# Mutational analysis of a nanobody designed against a halobacterial output domain

The target is a halobacterial output domain-containing protein from Haladaptatus, and the sequence used may represent a single domain of it.

Target sequence: MENTSSSRPGPSIRTTRPDTESITTAVVTAVTEANGTEPATPLYEVIDPDALEDLYQHGSPTVSFEYIGFHVTIDSDRTVSVADVDS

Starting nanobody: EVQLVESGGGVVQPGGSLRLSCAASGFTLSDNNMYWYRQAAGIERELIASIFVGGIIIYVDSVKGRFTISRDNSENTMYLQMNSLRAEDTGLYYCARDPSKELRYIPDIDYWGQGTLVTVSS

The site combines a strand, T62 to F65, with a neighbouring surface formed by loop residues I47 and P61 and helical residues A51, L55 and H58. Target D75 and S76 add a polar patch. Numbering is sequential along each chain and follows no antibody scheme. The structures and effects described here are predictions from a structural model, plausible but untested by experiment.

In the starting design, the nanobody's CDR2 lies along the target strand, CDR3 meets the helical surface, and two framework residues reach the polar patch.

## 1. I57L and P107G

The double mutant I57L/P107G scores above the starting design and becomes the current lead. In CDR2, residue 57 keeps its backbone hydrogen bond to the backbone of target S64. In CDR3, neither proline nor glycine at 107 makes a lasting target contact, but nearby binder Y105 gains packing against target P61. Glycine may let the loop settle differently, although the contributions of the two mutations cannot be separated.

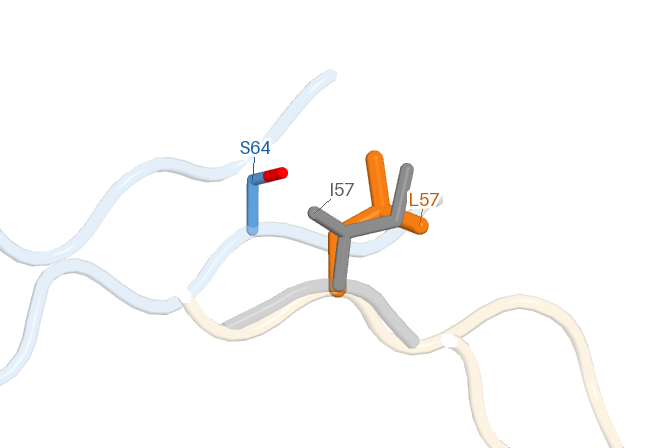
I57L beside target S64, with the old side chain in gray, the new one in orange and the target in blue. Here and below, any dashes link polar atoms that lie close in one sampled model; the text counts only contacts that most of the models share.

## 2. L103F

With L103F in CDR3, computed binding goes down. Leucine rests against target I47, A51 and L55, and phenylalanine keeps these partners while adding L52. Reaching more of the hydrophobic patch therefore brings no benefit, perhaps because the rigid ring fits its shape less well.

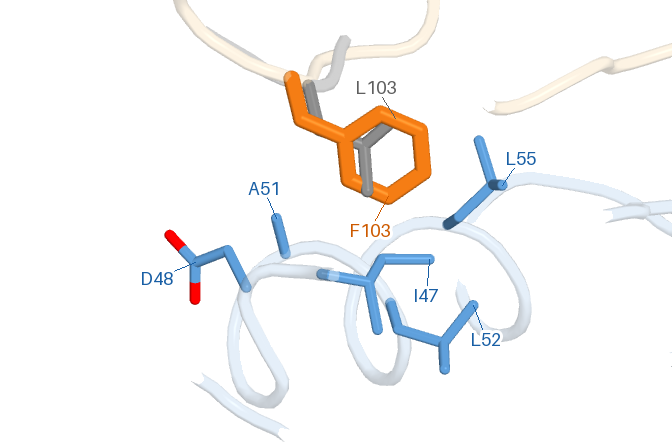
L103F among target I47, D48, A51, L52 and L55.

## 3. L57Q

The CDR2 mutant L57Q scores below the current lead. The backbone hydrogen bond to target S64 persists, so the contacts do not explain the loss. The polar amide may suit the local surroundings less well than leucine does.

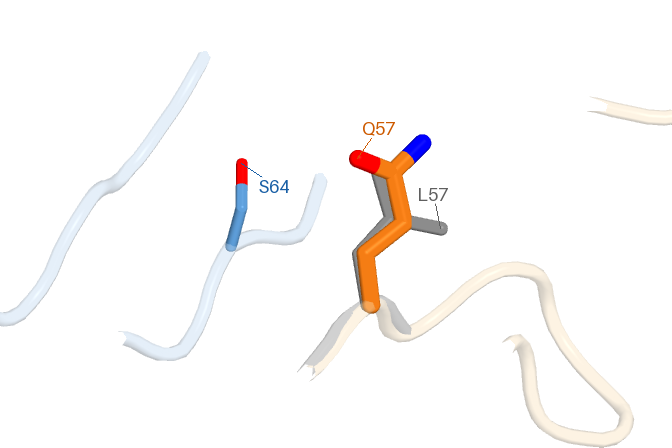
L57Q beside target S64.

## 4. L57S

Computed binding falls steeply with L57S. Serine also preserves the main-chain bond to target S64, which points to an indirect cause. A small polar side chain may give less support to the CDR2 conformation that pairs with the strand.

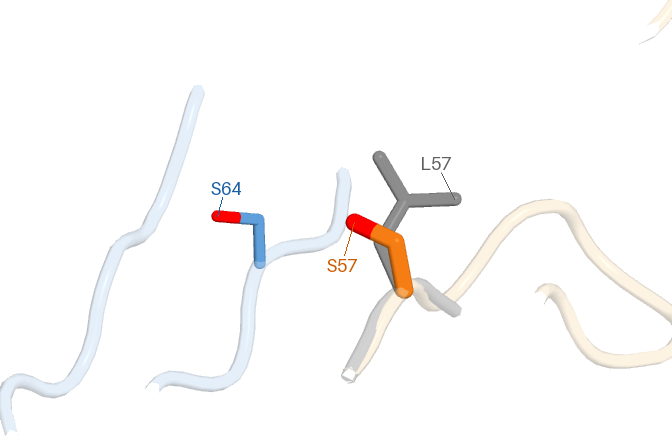
L57S beside target S64.

## 5. L57H and R104E

Together, L57H and R104E score below the current lead. Histidine retains the backbone pairing and adds another hydrogen bond to target S64. In CDR3, residue 104 only grazes target L55, before and after its charge is reversed. The added bond does not yield a net gain, and either mutation could be responsible for the loss.

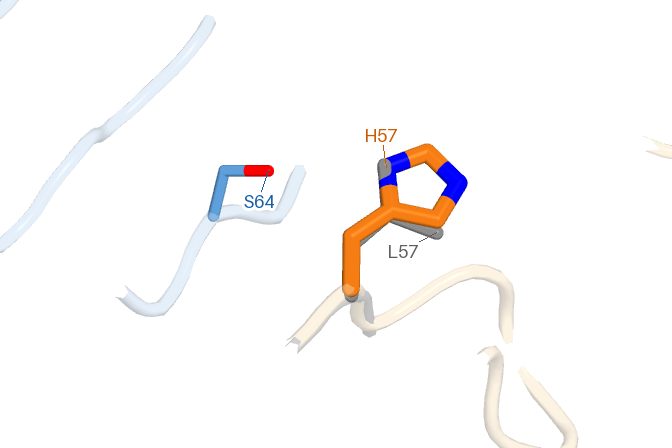
L57H beside target S64.

## 6. L57T and L103F

Combining L57T with L103F sends computed binding far down. The model cannot place this mutant reliably, so the fate of the bond to target S64 and the packing against I47, A51 and L55 is unknown. L103F alone costs less, which suggests that threonine adds a penalty in this combination.

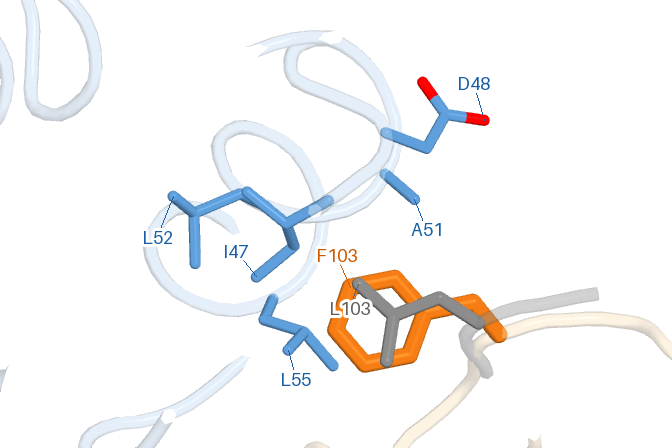
L103F from the double mutant, with target I47, A51, L52 and L55.

## 7. L103Y

L103Y scores far below the current lead. Leucine's packing against target I47, A51 and L55 gives way to an uncertain binding arrangement. Tyrosine adds a hydroxyl to the ring already disfavoured here, and burying that polar group on a hydrophobic patch is plausibly a further cost.

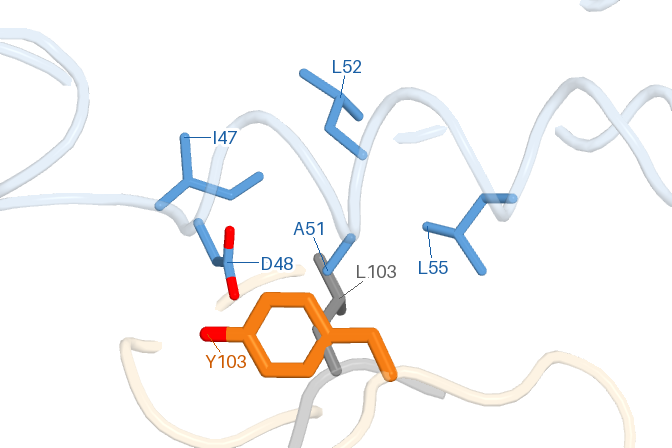
L103Y with target I47, D48, A51, L52 and L55.

## 8. G55Y and L103G

Computed binding drops sharply for G55Y with L103G, and no dependable pose emerges. In the current lead, binder G55 in CDR2 only brushes target S64, whereas L103 covers I47, A51 and L55. Glycine at 103 removes the side chain that does this packing, and tyrosine at 55 may crowd or strain CDR2. Neither effect is isolated.

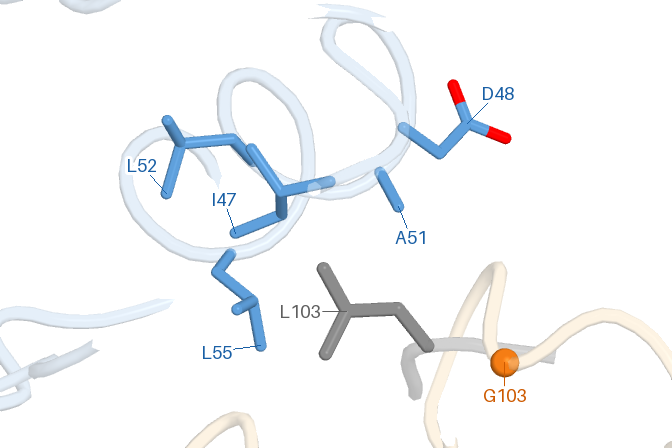
L103G with target I47, A51, L52 and L55.

## 9. Y59V

With Y59V in CDR2, computed binding goes up, and the mutation joins I57L and P107G in the current lead. Both residues form the same backbone hydrogen bond with target T62, leaving the gain unexplained by contacts. Valine favours extended backbone conformations and may help this segment pair with the target strand.

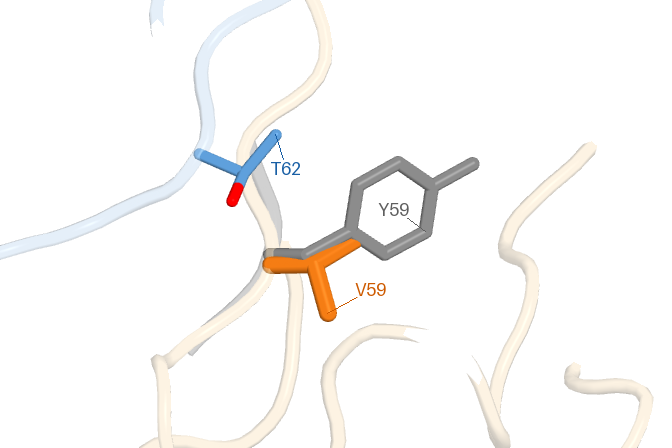
Y59V beside target T62.

## 10. L103Y in the V59 background

Introduced into the updated lead, L103Y again scores far below it. Here the tyrosine has a defined placement: it keeps target I47 and A51, but loses L55 and lies against D48. Exchanging a hydrophobic partner for a charged one supports the inference that tyrosine fits poorly where leucine sits.

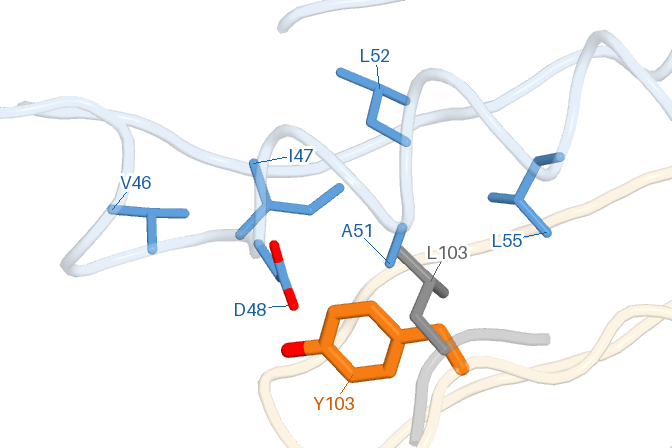
L103Y with target V46, I47, D48, A51, L52 and L55.

## 11. I58L

The CDR2 mutant I58L scores above the current lead and replaces it. In the preceding lead, isoleucine packs against target V63, whereas leucine reaches L55 and P61 as well. Moving the branch point outward preserves size and hydrophobicity, and appears to fill the space between strand and helix more effectively.

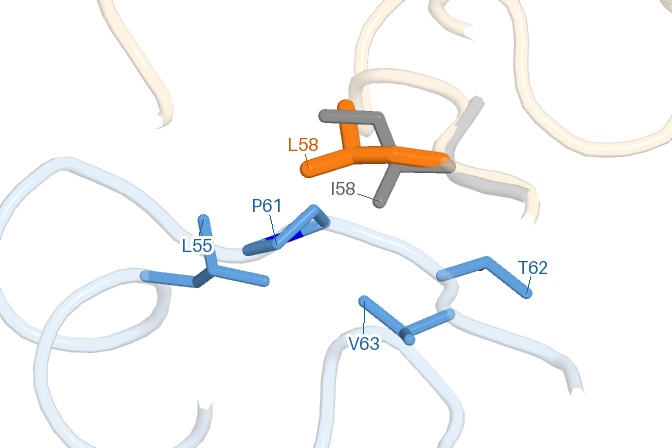
I58L among target L55, P61, T62 and V63.

## 12. L57F

L57F leaves computed binding essentially unchanged, and leucine is retained. The backbone bond to target S64 is present with either residue. Set against the losses with glutamine and serine, this suggests that position 57 prefers a sizeable hydrophobic side chain but allows some variation in shape.

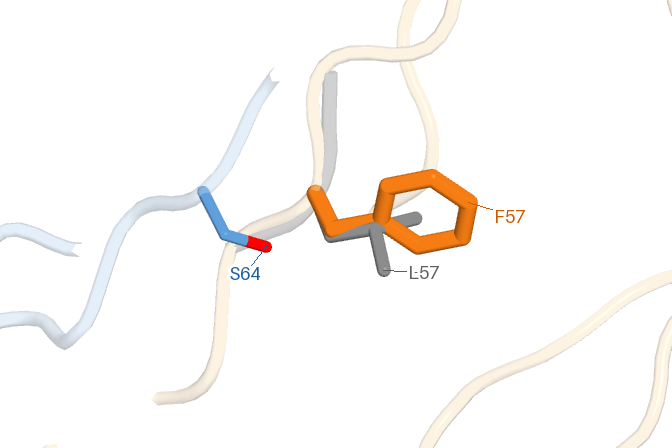
L57F beside target S64.

## 13. E102R

The CDR3 mutant E102R scores about level with the current lead and is not carried forward. Neither glutamate nor arginine holds a persistent contact with the target, which probably explains why charge reversal matters so little, even next to binder L103.

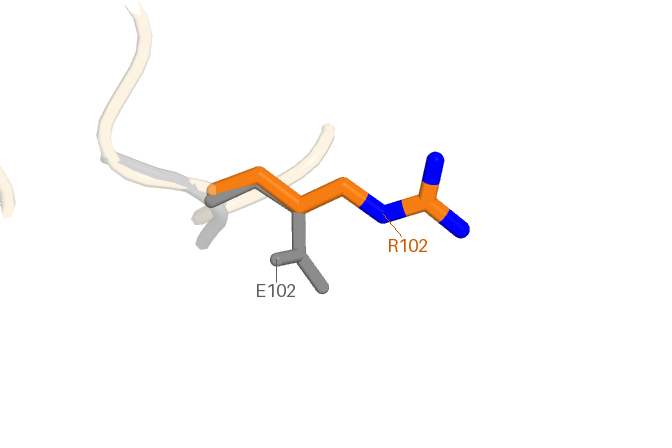
E102R, with no target residue near enough to be drawn.

## 14. L58E

Computed binding goes down steeply with L58E. Leucine lies against target L55, P61 and V63, while the glutamate mutant has no reliable placement. A carboxylate in the same location would shed water without finding a compensating partner among these nonpolar side chains, a likely reason for the loss.

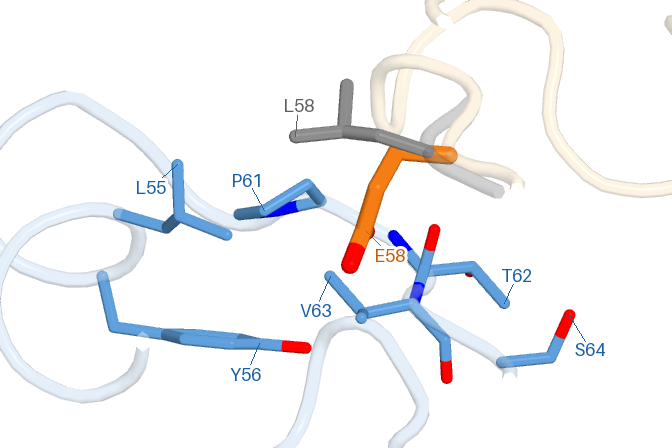
L58E laid onto the earlier design's pose, with target L55, Y56 and P61 to S64.

## 15. L57K and R104Y

The pair L57K and R104Y scores far below the current lead. Previously, residue 57 pairs with target S64 and residue 104 only skims L55; afterwards, the complex is too uncertain to assign contacts. A charged lysine conflicts with the apparent hydrophobic preference at 57, but tyrosine could also disturb CDR3, so the cause remains unresolved.

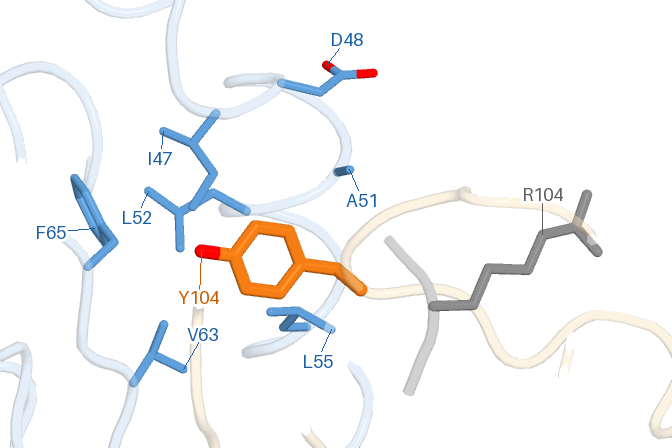
R104Y laid onto the earlier design's pose, with target residues including I47, A51, L55, V63 and F65.

## 16. L57Y and Y105E

L57Y with Y105E brings a large fall in computed binding. In the current lead, L57 bonds to the backbone of target S64 and Y105 lies against L55, H58 and P61, but the mutant yields no trustworthy pose. Replacing the CDR3 ring with a carboxylate probably sacrifices that packing. Although phenylalanine is tolerated at 57, a cost from tyrosine there cannot be excluded.

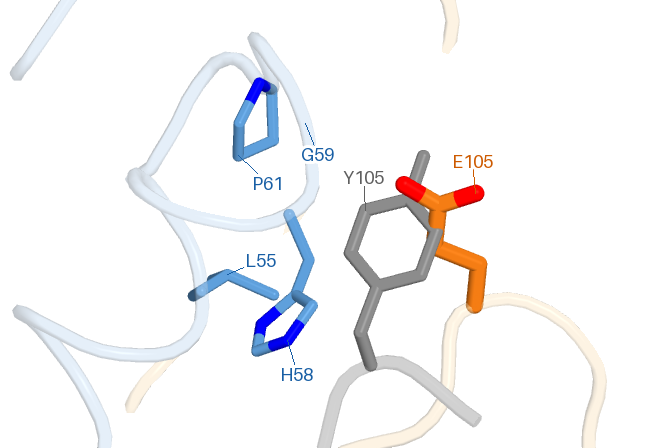
Y105E with target L55, H58, G59 and P61.

## The final design and the preferences of the site

The best design is mutant 11, which carries I57L, I58L, Y59V and P107G. It scores far above the starting nanobody, and its interface is predicted with confidence.

Final sequence: EVQLVESGGGVVQPGGSLRLSCAASGFTLSDNNMYWYRQAAGIERELIASIFVGGILLVVDSVKGRFTISRDNSENTMYLQMNSLRAEDTGLYYCARDPSKELRYIGDIDYWGQGTLVTVSS

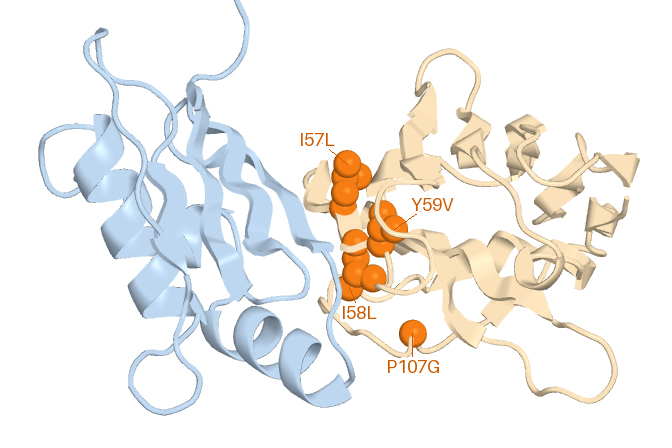
The final complex, with the target in pale blue, the binder in pale orange and the side chains that differ from the start as orange spheres.

The predictions favour a binder that pairs its CDR2 backbone with the target strand, through residue 57 to S64 and residue 59 to T62. Side chains matter even at these backbone contacts: leucine or phenylalanine suits 57, and valine is preferred to tyrosine at 59. Alongside the pairing, the favoured packing comes from leucine at 58, against target L55, P61 and V63, and leucine at 103, against target I47, A51 and L55.

Binder Y105 adds an aromatic surface against target L55, H58 and P61, though it is changed only in a double mutant. The modelled interface also includes binder I56 against target I47 and F65, a salt bridge from binder K64 to target D75, and hydrogen bonds from binder D61 and K64 to target S76. No mutation tests these three binder positions.

The predictions disfavour glutamine or serine at 57, glutamate at 58, and phenylalanine or especially tyrosine at 103. Overall, they favour hydrophobic side chains whose shape matches the site, with leucine the best of those tried at both 58 and 103.